# Nanobody changes against a nucleotidyltransferase domain

The target is a nucleotidyltransferase domain-containing protein from the PVC group: MSGARTVERRRAPQLARRYARALRAELAGQVRLITLYGSRARGDAHAGSDYDFLVVLDSPTQKERETVMATGAQLLLETDQLCTALVYSPEQWEQVQQSPLGWNILREGVEL

The starting binder is a nanobody (VHH): EVQLVESGGGLVQAGGSLRLSCVASGITISLDSLAWYRQPPGNERDWVATIILDVTKYADSVKGRFTVSRDNAKNTLYLQMNSLEPEDTATYYCWDYQQPIWGQGTLVTVSS

Folding the sequences together gives this model.
């Protein structure tokens, strides 16, 4: 019997984990999902590549969207790395899952 | 429905300047997380600059020559382009990280 399955999980980059921790600290119980996608999730990024995030919040208000943006701005200031996010409610995320963008996130995303 | 409309492109001689505008329309548009991209003829779109809140980042090829700014009262993002070179010839697009839809762009042609 052969055919051992190699289970190799791509570890989320340190900056992505830092971004997710900062968001959860600021938004606590409102966060339903944070997913890294794009080249940083696929592993084909170069040094200047963006970090693209999906952030699903229970009921995103303007204040919560501003909190997400402020987190990205602070990391850009501190690290010179772009961390940007799509912020959706669960209903909006369900709708996006019917599009090529949603398919890519589901296929390549790294949950944080 | 959200739309971003670019304008201000044209023909300019090398060494010249242009200011591009990107006007956002829609009920709840935020100018807090936006970018400029460009697509040279026959090539892929290249990132030019990003602004998140008040923090900016520029591609190395435009650093020191291009400046991003915004006027929230007018829902407008600007790209001031100085010391233009022929390789800056491209169609320029603005991009909203929260609503990833491209507009028609505005053509900049830099002649020798």
């Amino acid at each position: 019997m052969s055919g051992a399955r190699t289970v190799e999980r791509r570890r989320a980059p340190q900056l992505a984990r830092r971004y997710a921790r900062a968001l959860r600290a600021e938004l606590a119980g409102q966060v339903r999902l944070i997913t890294l996608y794009g080249s940083r999730a696929r592993g084909d990024a170069h040094a200047g590549s963006d970090y693209d995030f999906l952030v699903v919040l229970d009921s995103p208000t303007q204040k919560e969207r501003e909190t997400v943006m402020a987190t990205g701005a602070q990391l850009l200031l501190e690290t010179d790395q772009l961390c940007t996010a799509l912020v959706y409610s669960p209903e909006q995320w369900e709708q996006v899952q019917q599009s090529p963008l949603g398919w890519n996130i589901l296929r390549e995303g790294v949950e944080l | 429905e959200v739309q971003l409309v670019e304008s201000g492109g044209g023909l300019v001689q090398a060494g010249g300047s242009l200011r591009l505008s990107c006007v956002a329309s829609g009920i709840t548009i935020s100018l807090d997380s936006l970018a400029w991209y460009r697509q040279p003829p026959g090539n892929e779109r290249d990132w030019v600059a990003t602004i998140i809140l008040d923090v900016t980042k520029y591609a190395d090829s435009v650093k020191g020559r291009f400046t991003v700014s915004r006027d929230n009262a007018k829902n407008t993002l600007y790209l001031q382009m100085n010391s233009l070179e022929p390789e800056d010839t491209a169609t320029y697009y603005c991009w909203d990280y929260q609503q990833p839809i491209w507009g028609q762009g505005t053509l900049v042609t830099v002649s020798s």

Residues are numbered sequentially along each chain, without an antibody numbering scheme. All structures, and the binding effects judged from them, are computed rather than measured.

The target site includes a helical face running from Gln62 to Leu77, with Met69 and Ala73 near its middle. A loop containing Asp80 and Leu82 then leads into a strand from Cys83 to Tyr88. The starting nanobody lays CDR1 and CDR2 against the helix and CDR3 against the strand, while CDR2 and framework Trp47 meet the loop.

Each mutant is made from, and compared with, the parent: the best design so far, initially the starting sequence.

## CDR2 and CDR3 at the helix and strand

Ile52→Ser changes a CDR2 residue that packs against target Met69 and Ala73. Carrying this change, the predicted complex appears less stable than the parent's. The mutant has no reliable pose, so its contacts cannot be read. A small polar serine probably covers this nonpolar part of the helix poorly. Ile52 stays.

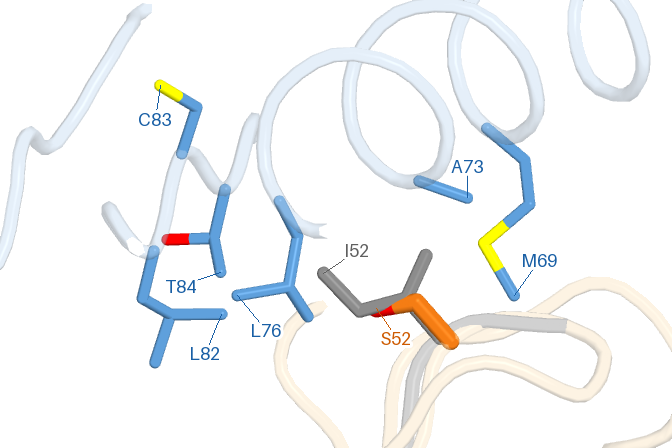
Ile52→Ser near target Met69, Ala73 and Leu76, with the old side chain gray, the new one orange and target residues blue. The close-ups each come from a single predicted structure, whose polar contacts are dashed; a bond that most other predictions lack is treated as absent in the text.

Gln98→Met changes a CDR3 residue that only grazes target Met69, Ala85 and Leu86. Against the target, this mutant is predicted to perform worse than the parent. Its placement is also uncertain, which leaves the cause open. Methionine lacks glutamine's hydrogen-bonding amide, which may matter beside a strand's backbone. Gln98 is kept.

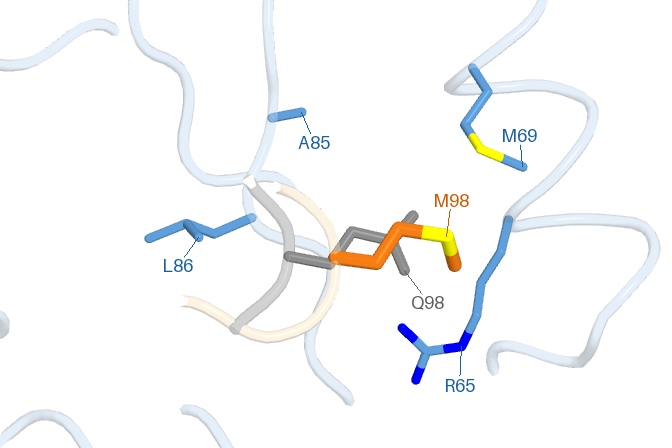
Gln98→Met with target Arg65, Met69, Ala85 and Leu86.

## CDR1 beside the helix

Ser33→Glu lengthens a CDR1 side chain that rests on target Met69. The binder with this change is predicted to outbind the parent by a wide margin. Glu33 still packs on Met69, but also reaches target Thr84 and hydrogen-bonds to the backbone of Ala85. Elsewhere, binder Leu31 gains contact with target Gln62, while binder Pro100 loses target Leu86.

The likely benefit is that one side chain now joins helix and strand: its methylenes lie against Met69, and its carboxylate can accept a hydrogen bond from a backbone that serine is too short to reach. This mutant becomes the parent.

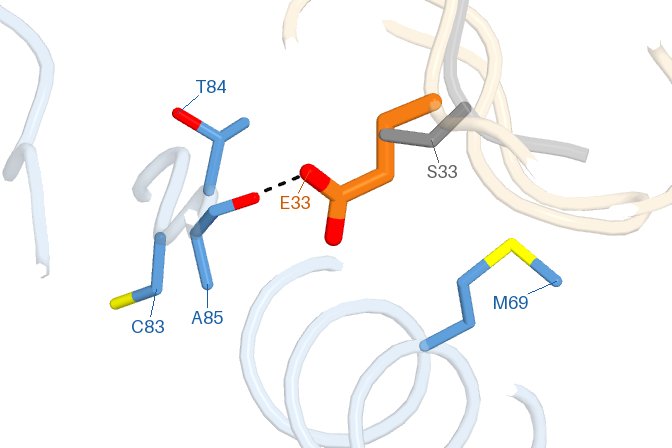
Ser33→Glu with target Met69, Cys83, Thr84 and Ala85.

Asp32→Phe changes the neighboring binder residue. Asp32 lies near the like charge of target Glu66 in the starting design, but in the present parent it forms a salt bridge with target Arg65. With phenylalanine here, the modelled complex appears less stable than the parent's. Phe32 packs on target Met69, the salt bridge is gone, and binder Leu31 loses target Gln62. The added nonpolar contact apparently does not repay these losses, so Asp32 remains.

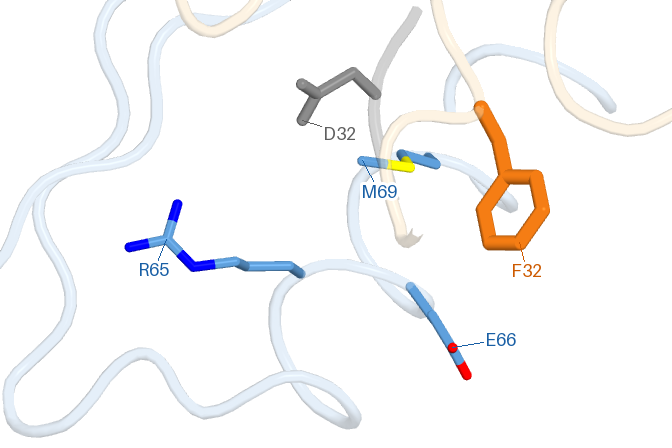
Asp32→Phe with target Arg65, Glu66 and Met69.

Leu31→Phe changes a binder residue that packs on target Gln62, Arg65 and Glu66 and makes a backbone hydrogen bond to Arg65. This mutant's predicted performance is far worse than the parent's. Phe31 keeps Gln62 and Glu66 but loses both the packing and the hydrogen bond with Arg65. A broad, rigid ring may fit poorly among these long polar side chains and shift the loop. Leu31 is retained.

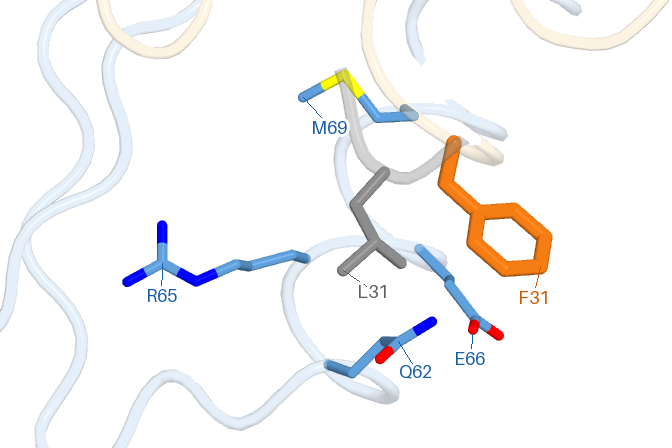
Leu31→Phe with target Gln62, Arg65, Glu66 and Met69.

## Around the edges of the interface

Pro100→Leu changes a CDR3 residue that has no consistent target contact in the parent. The binder with this change is expected to outbind the parent. Leu100 packs on target Leu86, restoring a contact that disappeared when Glu33 came in. Leucine projects farther than the proline ring and probably buries more of this nonpolar spot on the strand; a freer backbone may also help. The parent now carries Ser33→Glu/Pro100→Leu.

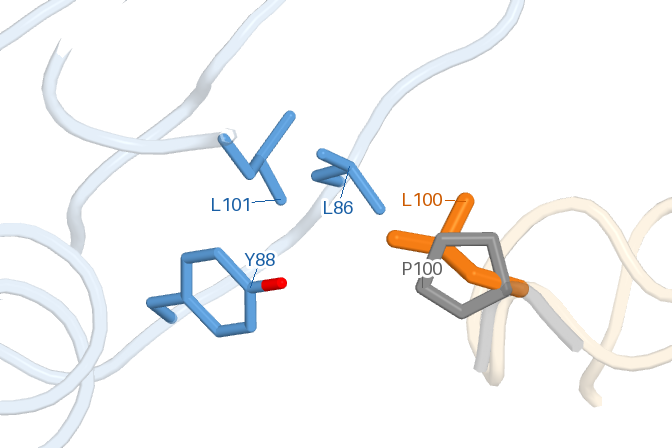
Pro100→Leu with target Leu86, Tyr88 and Leu101.

Thr56→Gly removes a CDR2 side chain that just brushes target Leu76. Carrying glycine, the predicted complex appears much less stable than the parent's. Gly56 makes no lasting target contact, and adjacent binder Lys57 no longer packs on target Asp80. So light a contact hardly explains so large an effect. Glycine may instead loosen the backbone that positions Lys57. Thr56 stays.

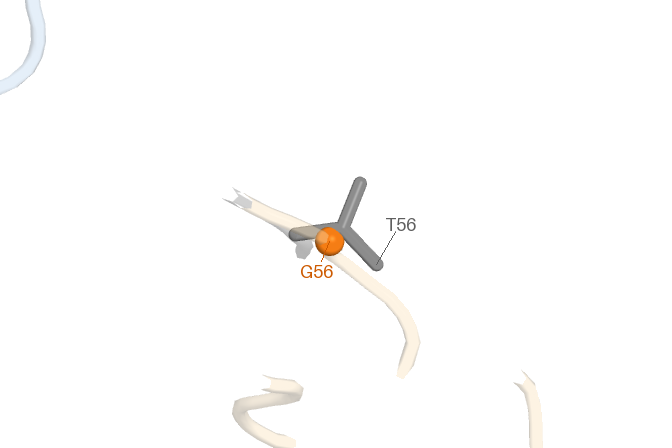
Thr56→Gly, with the parent laid onto the mutant's pose and no target residue close enough to be drawn.

Leu31→Gln puts a polar side chain where binder leucine, in this parent, packs on target Gln62 and Glu66. Against the target, the mutant is predicted to perform on par with the parent. Gln31 packs on Gln62 and hydrogen-bonds to it, but gives up Glu66, and binder Leu53 loses target Ala73. The new polar interaction seems to offset the lost packing, and the change is not carried forward.

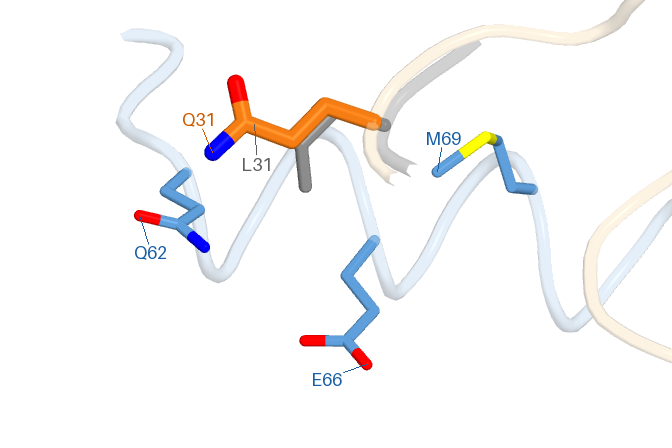
Leu31→Gln with target Gln62, Glu66 and Met69.

Thr56→Ser removes only a methyl group from the binder residue that brushes target Leu76. The binder with serine is expected to match the parent. Ser56 touches Leu76 just as lightly. The methyl therefore looks dispensable, and the contrast with glycine suggests that a small side chain helps mainly by holding the loop in shape. The parent is unchanged.

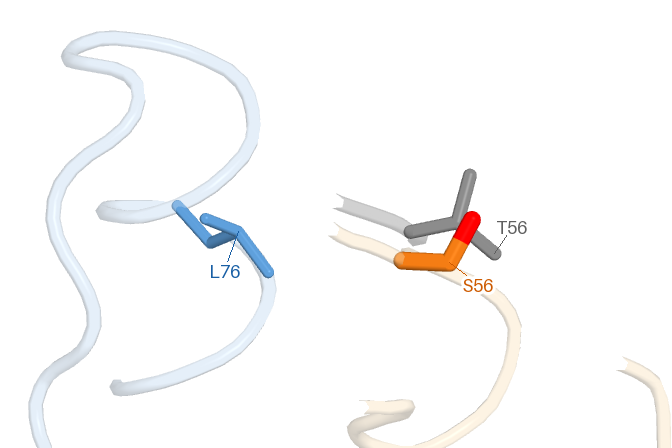
Thr56→Ser beside target Leu76.

## Side-chain shape along the helix, strand and loop

Ile52→Val shortens the CDR2 side chain that now packs on target Met69, Gly72 and Ala73. With valine, the computed complex appears as stable as the parent's. Val52 keeps Met69 and Ala73 but not Gly72. Binder Leu31 picks up target Arg65, while binder Trp47 and Lys57 both lose target Leu82. Valine shares isoleucine's nonpolar character and branching at the beta carbon, which probably preserves the essential fit. With no gain, Ile52 stays.

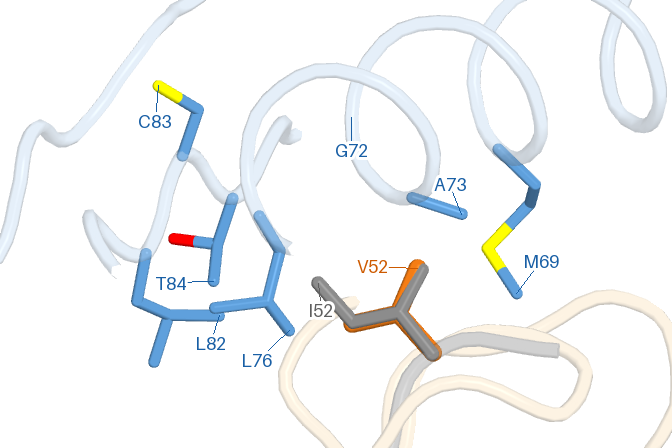
Ile52→Val with target Met69, Gly72, Ala73 and Leu82.

Leu100→Ala trims the CDR3 side chain that packs on target Leu86. This mutant is predicted to perform far worse than the parent. Ala100 has no stable contact with the target. Alanine also lacks proline's backbone constraint, so the advantage of leucine probably comes from reaching Leu86 rather than simply from removing proline. Leu100 is kept.

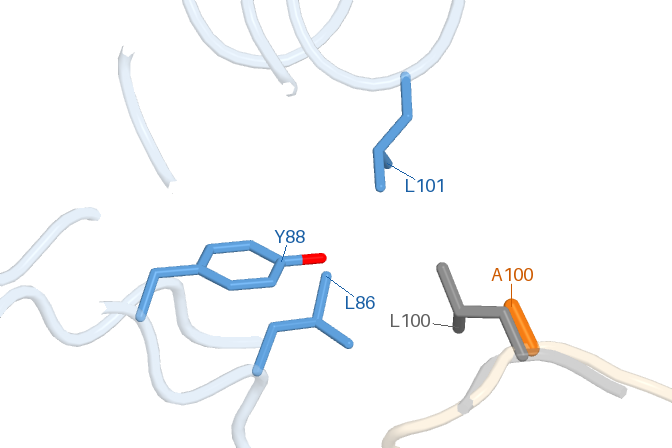
Leu100→Ala with target Leu86, Tyr88 and Leu101.

Ile52→Leu keeps the size of the binder side chain on target Met69, Gly72 and Ala73, but moves its branch outward. The binder with this change is predicted to fall far short of the parent. Leu52 touches the same target residues, and the losses appear in CDR1: Glu33 loses its packing on target Met69 and its hydrogen bond to the Ala85 backbone, and Leu31 loses target Gln62. The relocated branch may crowd Glu33 or tilt the binder. The change is dropped.

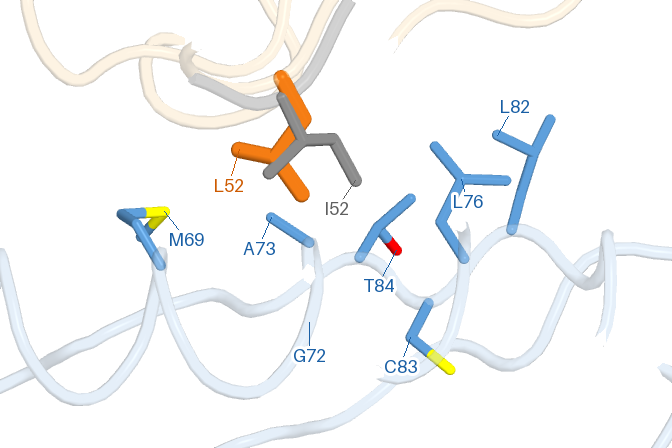
Ile52→Leu with target Met69, Gly72, Ala73 and Thr84.

Ile52→Met places an unbranched binder side chain on that same patch of target Met69, Gly72 and Ala73. Carrying methionine, the modelled complex appears about as stable as the parent's. Met52 preserves those contacts, though binder Trp47 loses target Leu82. Binder Glu33 exchanges its hydrogen bond to the Ala85 backbone for one to target Thr84. Flexible methionine presumably adapts where leucine cannot, leaving Glu33 a partner on the strand. The parent keeps Ile52.

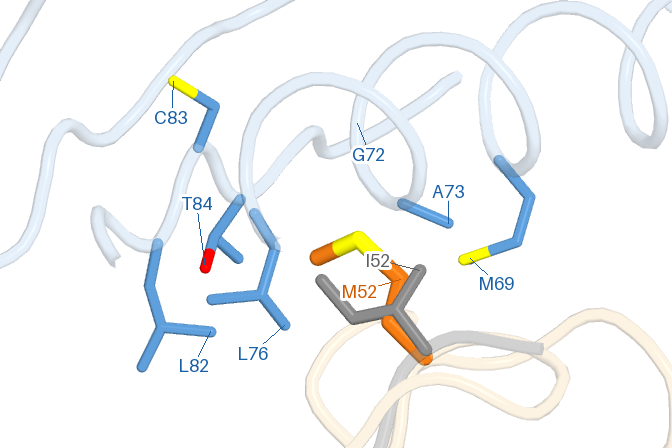
Ile52→Met with target Met69, Gly72, Ala73 and Thr84.

Val55→Phe enlarges a CDR2 residue that sits against target Ala73, Leu76 and Leu77. The mutant's predicted performance against the target is far worse than the parent's. Phe55 retains Ala73 and Leu77 but loses Leu76. Although the patch is nonpolar, the ring is probably too large to settle where compact valine does. Val55 remains.

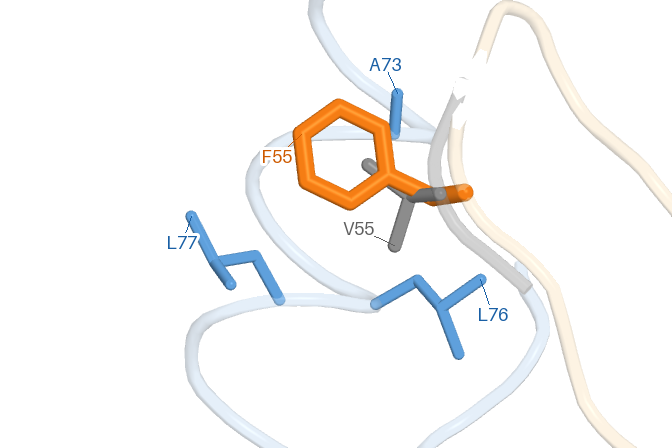
Val55→Phe with target Ala73, Leu76 and Leu77.

Leu31→Met changes the CDR1 residue that packs on target Gln62 and Glu66. The binder with methionine is expected to match the parent. Met31 keeps these contacts and adds target Arg65, without a clear benefit. Together with glutamine and phenylalanine, this suggests that the position accepts flexible, medium-sized side chains of either polarity more readily than a ring. Leu31 stays.

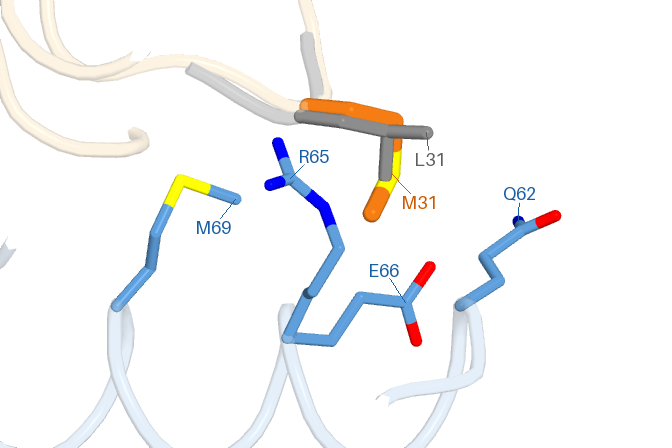
Leu31→Met with target Gln62, Arg65, Glu66 and Met69.

Thr50→Trp enlarges a CDR2 residue that packs on target Leu82. Carrying tryptophan, the predicted complex appears far less stable than the parent's. No dependable pose emerges, so the contacts offer no explanation. Binder Trp47 and Lys57 already flank Leu82 in the parent, and there may be no room for another large side chain. Thr50 is kept.

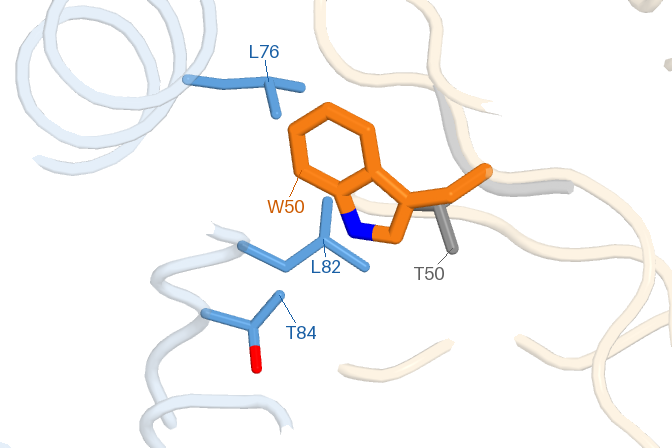
Thr50→Trp, with the mutant laid onto the parent's pose beside target Leu76, Leu82 and Thr84.

## What the target wants from a binder

The best design overall carries Ser33→Glu/Pro100→Leu: EVQLVESGGGLVQAGGSLRLSCVASGITISLDELAWYRQPPGNERDWVATIILDVTKYADSVKGRFTVSRDNAKNTLYLQMNSLEPEDTATYYCWDYQQLIWGQGTLVTVSS

Its interface is modelled with confidence, and it is predicted to bind far better than the starting nanobody.

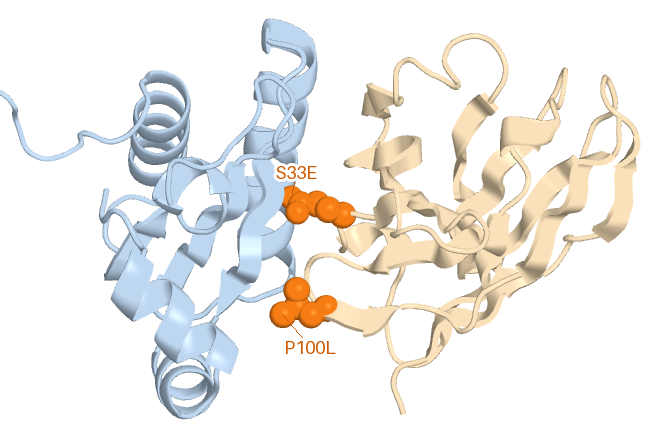
The whole final complex, with the target pale blue, the binder pale orange and the side chains that differ from the start as orange spheres.

The predictions favor a binder that covers the target's helix and also grips the adjacent strand. At the strand, they favor glutamate at binder position 33, reaching past target Met69 to the Ala85 backbone, and a nonpolar side chain at 100, such as leucine, long enough to meet target Leu86. Binder Gln98, which hydrogen-bonds to the target's Val87 backbone in the final model, is preferred to methionine.

On the nonpolar stretch of helix, they favor isoleucine, valine or methionine at binder position 52 and compact valine at 55. At the polar end, they favor Asp32 opposite target Arg65, with leucine, methionine or glutamine at 31. Near the target's loop, binder Thr50 suits Leu82, and threonine or serine serves at 56. Binder Trp47, Leu53, Lys57 and Tyr97 also form part of the interface, but their preferences are untested.

The predictions argue against the large aromatic side chains tried at binder positions 31, 32, 50 and 55, serine or leucine at 52, glycine at 56 and alanine at 100. On this surface, reach and shape appear to count for more than added hydrophobic bulk.